A lysine on a loop of archaeal 30S ribosomal protein S8 is the landmark of this binding site. It sits just ahead of a strand bearing two methionines, beside a helix that mixes small hydrophobic residues with charged ones. The binder is a nanobody (VHH).

Target sequence: MTMNNPLASVLSKLQNAQRLGSSEITTKSNSKVIRAVLAIMQENGYIASFSETEDRKGNLLTLKLSGMLNKTGVVTPNFTVKAGNFEMFEKRYLPAKDFGVLIVTTSKGMMTHKQAKEQKLGGKIVAYAY

Starting nanobody: QVQLQESGGGLVAAGGSLRLSCAASGNISIIKHTGWYRQAPGKERELVASILTAGGTDYADSVKGRFTISRDNAKNTVYLAMASLKPEDTAVYYCAAALGYLVYGGRPDESAWDYWGQGTQVTVSS

A model of the two together, with the target as the first chain:
Amino acid sequence: MTMNNPLASVLSKLQNAQRLGSSEITTKSNSKVIRAVLAIMQENGYIASFSETEDRKGNLLTLKLSGMLNKTGVVTPNFTVKAGNFEMFEKRYLPAKDFGVLIVTTSKGMMTHKQAKEQKLGGKIVAYAY
Amino acid sequence: QVQLQESGGGLVAAGGSLRLSCAASGNISIIKHTGWYRQAPGKERELVASILTAGGTDYADSVKGRFTISRDNAKNTVYLAMASLKPEDTAVYYCAAALGYLVYGGRPDESAWDYWGQGTQVTVSS
């Protein structure tokens, strides 16, 4: 999907900024998908916060870093996964059991793989963070 | 379980203002996305505004600039401040909550919202 390129850019910028010890970054890449991914990352402690600055066309996103992010990225292709099958992808993209998150899109919205398992939902894997 | 209770509806003259409240109770920590829908007589339900628990907002074009959605964490309440009301805003307004972030399409499938309130009537007289 075309949204993976803008999302990939945001996550790469975030990871690079964290490695350099920056306190924040900004991006013009602002979409519902990107905001949802950032919301999930914030809830899980991988960023401190994000906010929008109003402008005439699209809003600028400002991301405040938490210091807790080791690695993040998009998953390409967006693998379709049944509710019982997340473990294979956890092992592929995350460094240890119960460490990090897979971010998935489901029929009930975007959420973590743990939330999807609890709700017995499958979906498409979009990104990871740890 | 989550229960949603709308309040603040009523009759108001055109050009007036109302503030709707959606109070959440029960297992509220699982809510990720809250939205306000409205349904005018003879029309399909439409999403008016939504707010992510983390703070992002979205609005339908028909209400942009006039309606503001906000959240009070201390009261577990989402508000819809409606200003410059028009007779066309007359509808039953429903609060809905989802356990994930609804990011696709202009009109998300209504089945994607896990909890719904009973609705509150807003009537705008000409």

All structures and binding outcomes here are predictions, with no measured affinities to support them. Numbering is sequential along each chain, not by an antibody scheme, and both chains have a K32.

In the starting model, CDR3 lays Y101 and V103 against the target helix, while its S111 and D114 hold the loop lysine, target K108. Binder K32 in CDR1 pairs with target E43. From CDR2, L52 and D58 meet target R35.

## Mutant 1: V103L

Predicted binding is weaker with V103L in CDR3. The valine rests against target K32 and V33, whereas the leucine mutant cannot be placed reliably on the target. The longer side chain may fit poorly, but there are no new contacts to check this against. The starting design remains the running best.

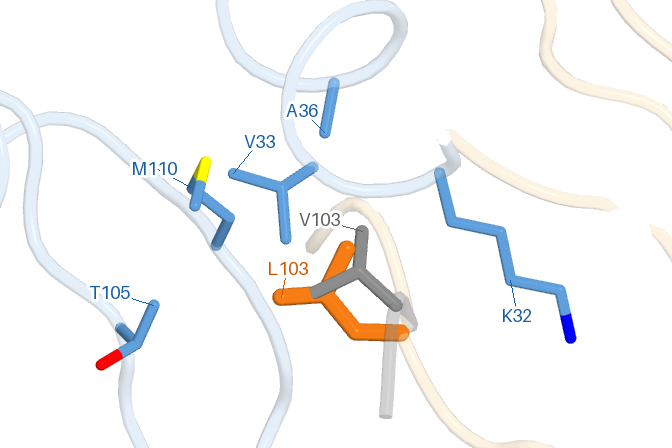
V103L with target K32, V33, A36, T105 and M110, showing the old side chain in gray, the new one in orange and target residues in blue. These views use one predicted model apiece and draw its polar contacts as dashes; the text follows the consensus of the predictions, so the two can differ.

## Mutant 2: G100S

G100S, also in CDR3, has a negative predicted effect. The glycine only grazes target residues K108 to M111. Serine hydrogen-bonds to the backbone of target K108 and presses on G109. Elsewhere, binder T57 gains a hydrogen bond to target E52, and binder S111 loses its bond to target K108. Making room for a side chain may shift the loop, so glycine stays.

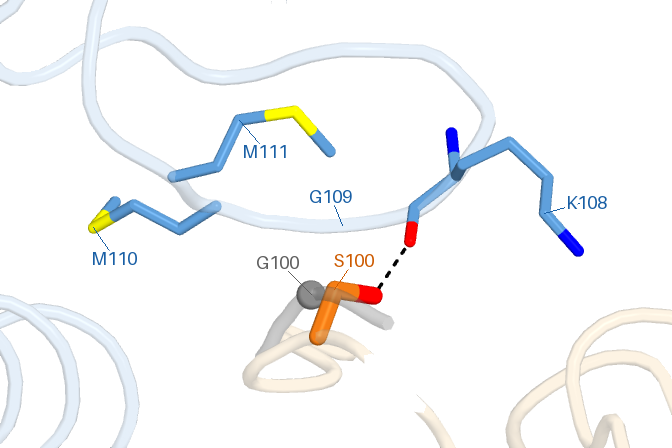
G100S beside target K108, G109, M110 and M111.

## Mutant 3: Y101K

With Y101K in CDR3, the nanobody is predicted to bind far more weakly. Tyrosine covers target A36, A39, I40, E43 and M110, hydrogen-bonds to E43 and pairs its backbone with that of M110. The lysine mutant yields no dependable binding arrangement. A flexible, charged chain is probably a poor substitute for a ring on this largely hydrophobic patch, and the change is dropped.

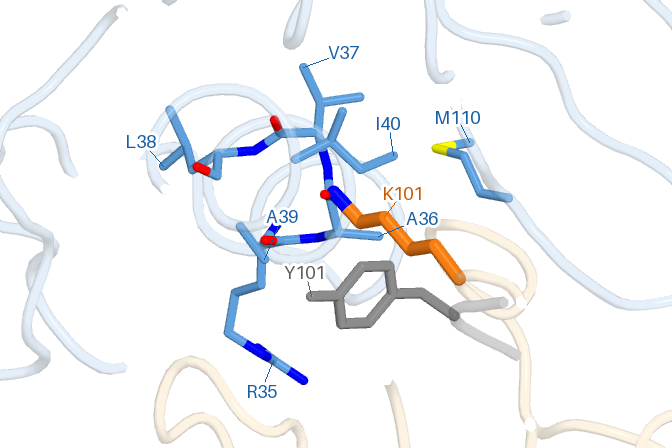
Y101K laid onto the earlier design's pose, with target R35 to I40 and M110.

## Mutant 4: L52D

The CDR2 change L52D makes predicted binding stronger. Leucine leans on target R35, while aspartate makes no lasting contact. Binder D58 moves its salt bridge from target R35 to target K32, and binder G100 gains a backbone-to-backbone hydrogen bond with target K108. The benefit therefore seems indirect, perhaps from the nanobody settling differently on the site. L52D is carried into the running best.

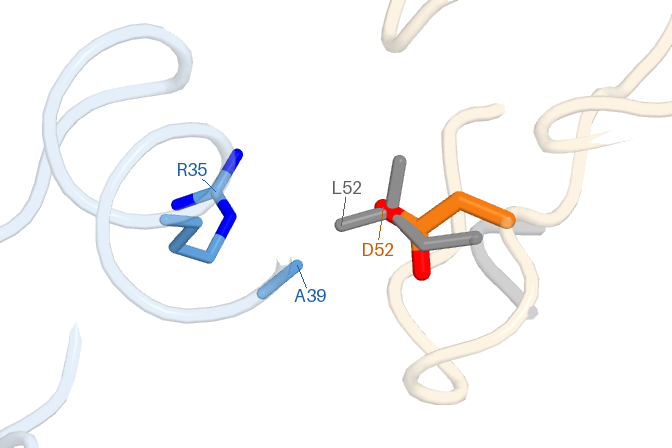
L52D near target R35 and A39.

## Mutant 5: V103L

On the L52D background, the predicted effect of V103L is negative. Leucine keeps the valine's contacts with target K32 and V33 and also reaches M110. Touching more of the target does not help here, which suggests that shape matters more than reach. Valine is retained.

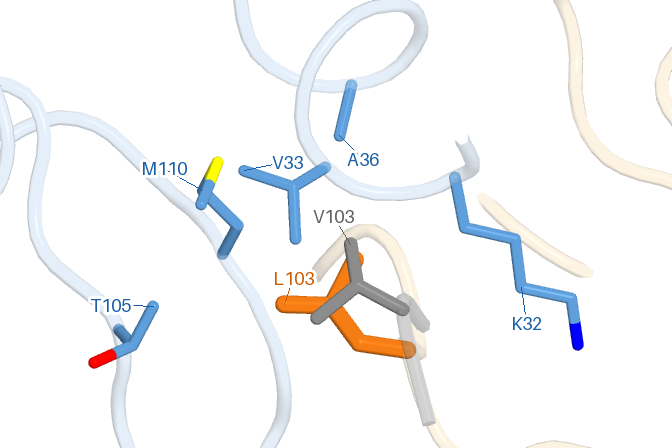
V103L on the L52D background, with target K32, V33, A36, T105 and M110.

## Mutant 6: G106Q

The G106Q mutant is predicted to bind more tightly. Neither residue at this CDR3 position has a stable contact with the target, but the neighbouring G105 gains a backbone hydrogen bond to target K32. Glutamine allows fewer backbone conformations than glycine and may steady the loop in a useful shape. The running best now carries L52D and G106Q.

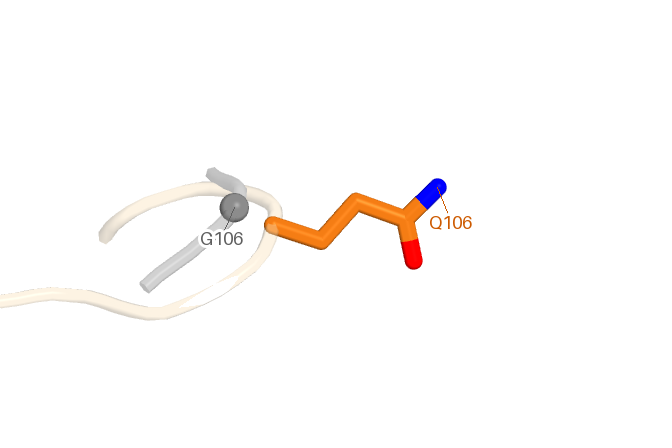
G106Q, with no target residue near enough to draw.

## Mutant 7: V103L

When V103L is added to L52D and G106Q, predicted binding is much weaker. Valine in this background touches target K32, V33 and M110, and leucine keeps only V33. Binder G105 loses its hydrogen bond to target K32, although binder Y101 regains packing and a hydrogen bond with target E43. The extra bulk plausibly displaces the loop. The running best is unchanged.

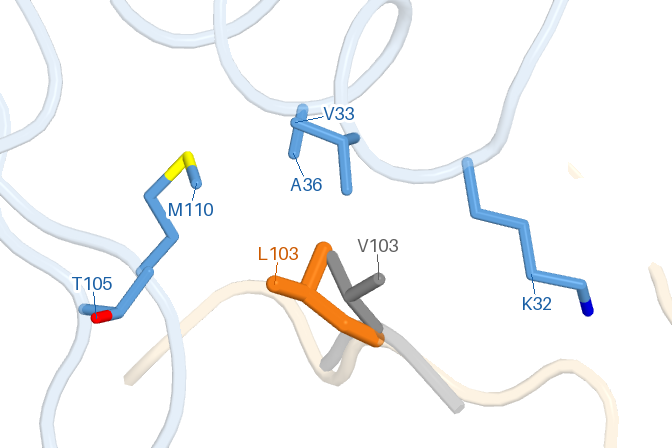
V103L on the L52D and G106Q background, with target K32, V33, A36, T105 and M110.

## Mutant 8: I30Y

In CDR1, I30Y gives weaker predicted binding. Isoleucine just brushes target Q119, and the larger tyrosine finds no consistent partner. So small a difference in contacts does not explain the result. Isoleucine is kept.

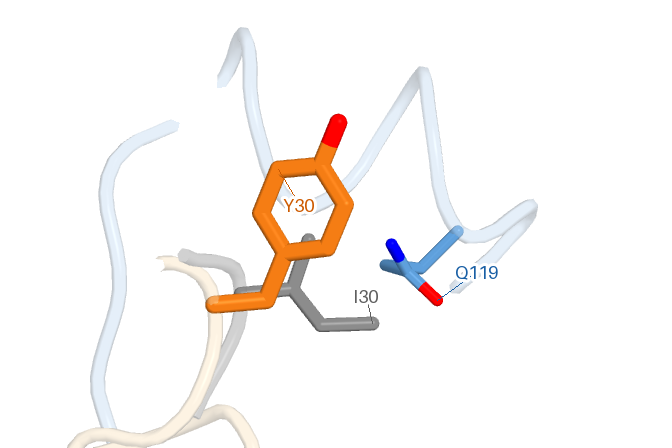
I30Y with target Q119.

## Mutant 9: A98P

A98P, near the start of CDR3, has a strongly negative predicted effect. Alanine is in marginal contact with target K108, and proline has no regular contact. The larger losses are distant: the salt bridges from binder K32 to target E43 and from binder D58 to target K32 disappear, as does binder Y104's backbone hydrogen bond to target K32. Binder Y101 does gain a hydrogen bond to target E43. Proline restricts the backbone and lacks an amide hydrogen, so it may distort the base of the loop. Alanine stays.

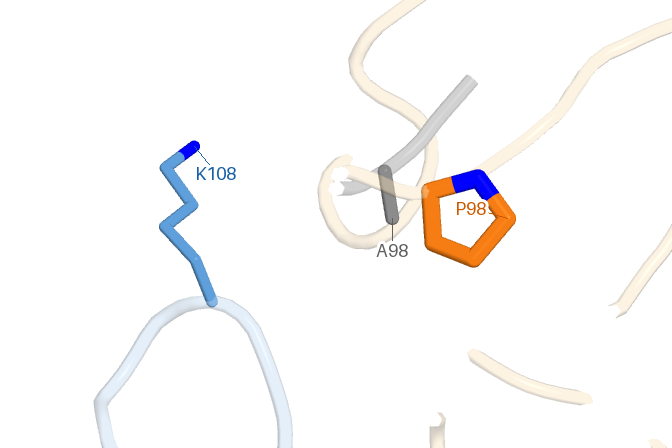
A98P with target K108.

## Mutant 10: S111T

Predicted binding is essentially unchanged by S111T in CDR3. Serine and threonine both make a backbone hydrogen bond with target K108, and the added methyl group appears neither to help nor to interfere. The running best keeps serine.

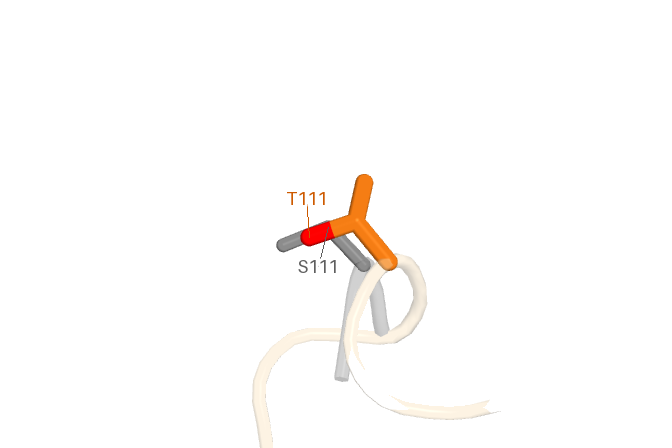
S111T, shown without any target residues.

## Mutant 11: Y104F

Y104F removes a hydroxyl from CDR3, and the mutant is predicted to bind more weakly. Phenylalanine preserves the backbone hydrogen bond to target K32 and adds packing against it, but binder G105 loses its own bond to that lysine. The hydroxyl may help position this stretch of the loop, even without a target partner of its own. The change is not kept.

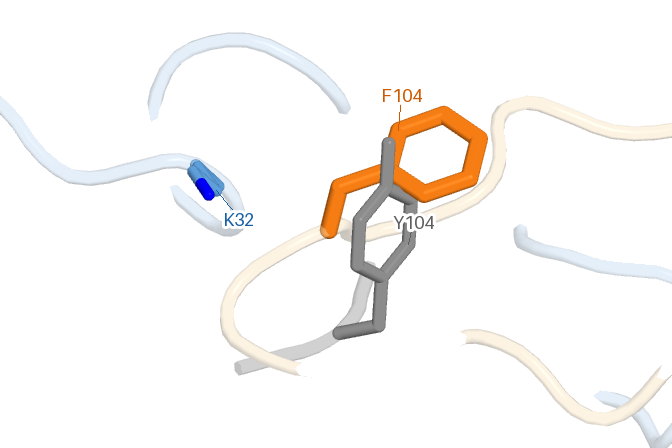
Y104F beside target K32.

## Mutant 12: G105T

Predicted binding is far weaker with G105T. This CDR3 glycine makes a backbone hydrogen bond to target K32, whereas threonine holds no stable contact. A hydrogen bond gained between binder Y101 and target E43 does not compensate. The loop probably needs a conformation here that is easy for glycine and hard for a β-branched residue. Glycine remains in the running best.

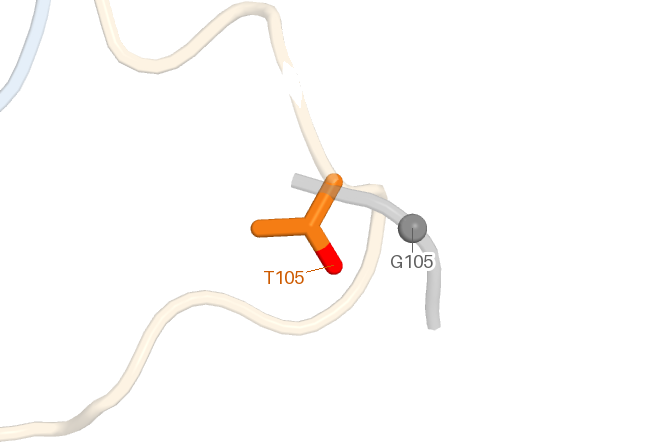
G105T, with the old binder laid onto the new pose and no target residue close enough to draw.

## Mutant 13: L102V

The predicted effect of L102V is large and negative. Leucine, between Y101 and V103 in CDR3, lightly touches target K108 and G109, and valine loses even that. These contacts hardly account for so large a drop. One possibility is that leucine supports the fold of the loop in a way the shorter valine cannot. The change is discarded.

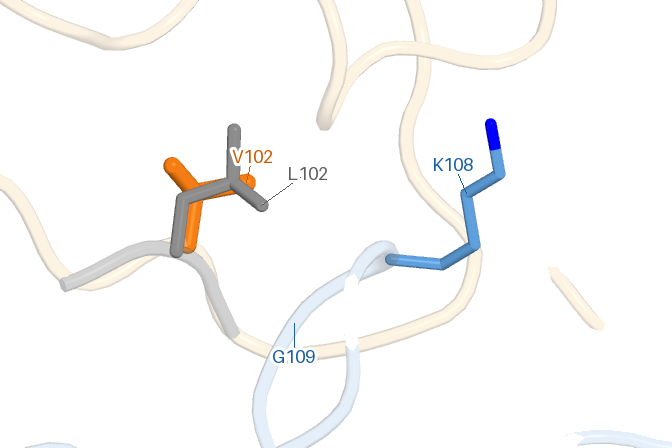
L102V with target K108 and G109.

## Mutant 14: D114Q

D114Q, near the end of CDR3, has a positive predicted effect. Aspartate lies against target K108 and forms a salt bridge with it. Glutamine makes a hydrogen bond instead, and binder L99 gains packing against the same lysine. An exposed salt bridge is often worth little once the cost of shedding water is paid, so a neutral partner plus hydrophobic contact may suit this lysine better. D114Q joins L52D and G106Q in the running best.

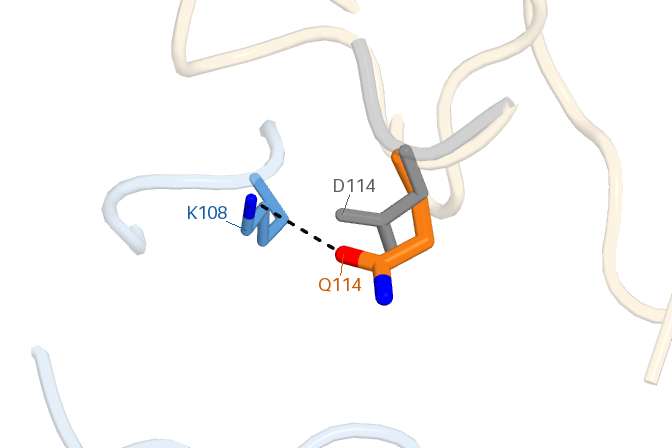
D114Q beside target K108.

## Mutant 15: V103P

The V103P mutant is predicted to bind more weakly. Like valine, proline sits against target K32 and V33, but the next binder residue, Y104, loses its backbone hydrogen bond to target K32. The ring seems to fill the space while bending the adjacent backbone unfavorably. Valine stays.

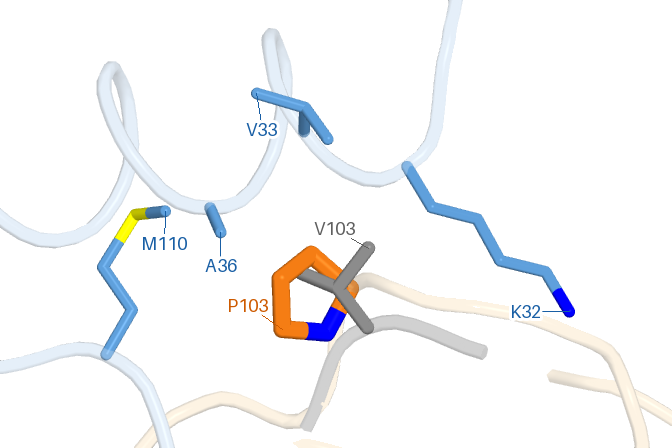
V103P with target K32, V33, A36 and M110.

## Mutant 16: K32R

K32R in the binder's CDR1 leaves predicted binding about the same. Arginine reproduces both the packing and the salt bridge that lysine makes with target E43, suggesting that either long, positive side chain will serve. The running best keeps lysine.

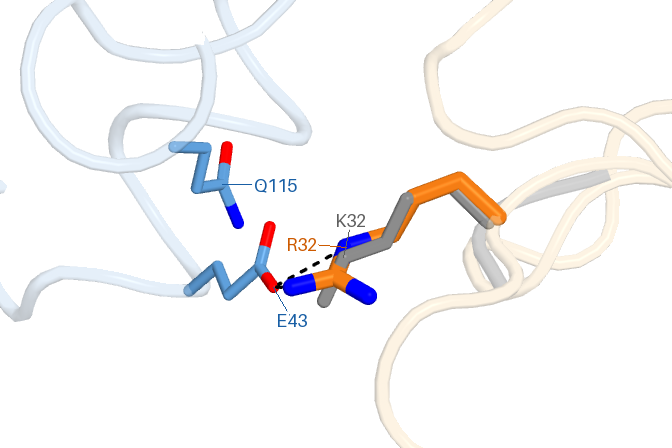
Binder K32R with target E43 and Q115.

## The final design

The best design overall carries L52D, G106Q and D114Q. It is predicted to bind far more tightly than the starting nanobody, and its interface is modelled with confidence.

Final nanobody: QVQLQESGGGLVAAGGSLRLSCAASGNISIIKHTGWYRQAPGKERELVASIDTAGGTDYADSVKGRFTISRDNAKNTVYLAMASLKPEDTAVYYCAAALGYLVYGQRPDESAWQYWGQGTQVTVSS

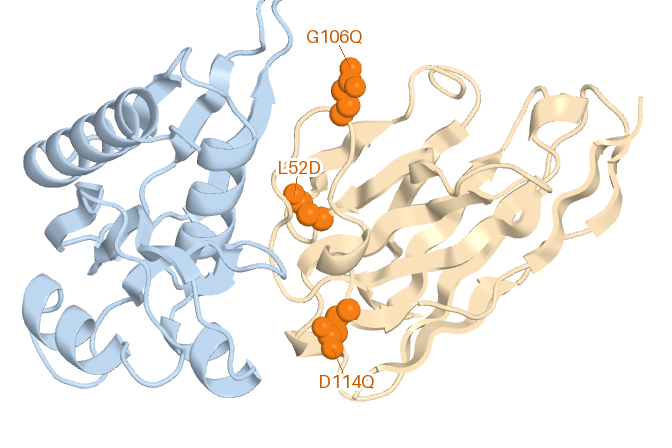
The whole final complex, with the target in pale blue, the binder in pale orange and the side chains that differ from the start as orange spheres.

## What this target wants

The predictions favor a CDR3 that covers the hydrophobic face of the helix and holds two target lysines. Binder position 101 suits an aromatic tyrosine, lying over target A36, A39 and I40 with its backbone paired to M110. Position 103 suits a compact valine against target K32 and V33, in preference to leucine or proline.

Target K32 takes backbone hydrogen bonds with binder Y104 and G105 and a salt bridge with binder D58. Target K108 is held by backbone hydrogen bonds with binder G100 and S111, by hydrophobic L99, and by position 114, where neutral glutamine is favored over aspartate. Binder position 32 can offer lysine or arginine to target E43, position 111 accepts serine or threonine, and the small binder A54 rests on target F50. Away from direct contact, the models prefer aspartate to leucine at binder position 52 and glutamine to glycine at 106.

In the binder, the predictions argue against lysine at 101, proline at 98, tyrosine at 30, serine or threonine in place of G100 and G105 respectively, and even the conservative-looking L102V and Y104F. An added contact is a poor guide by itself, since the hydrogen bond from binder Y101 to target E43 returns in several mutants with much weaker predicted binding. The favored changes are those that leave the CDR3 backbone engaged with both lysines.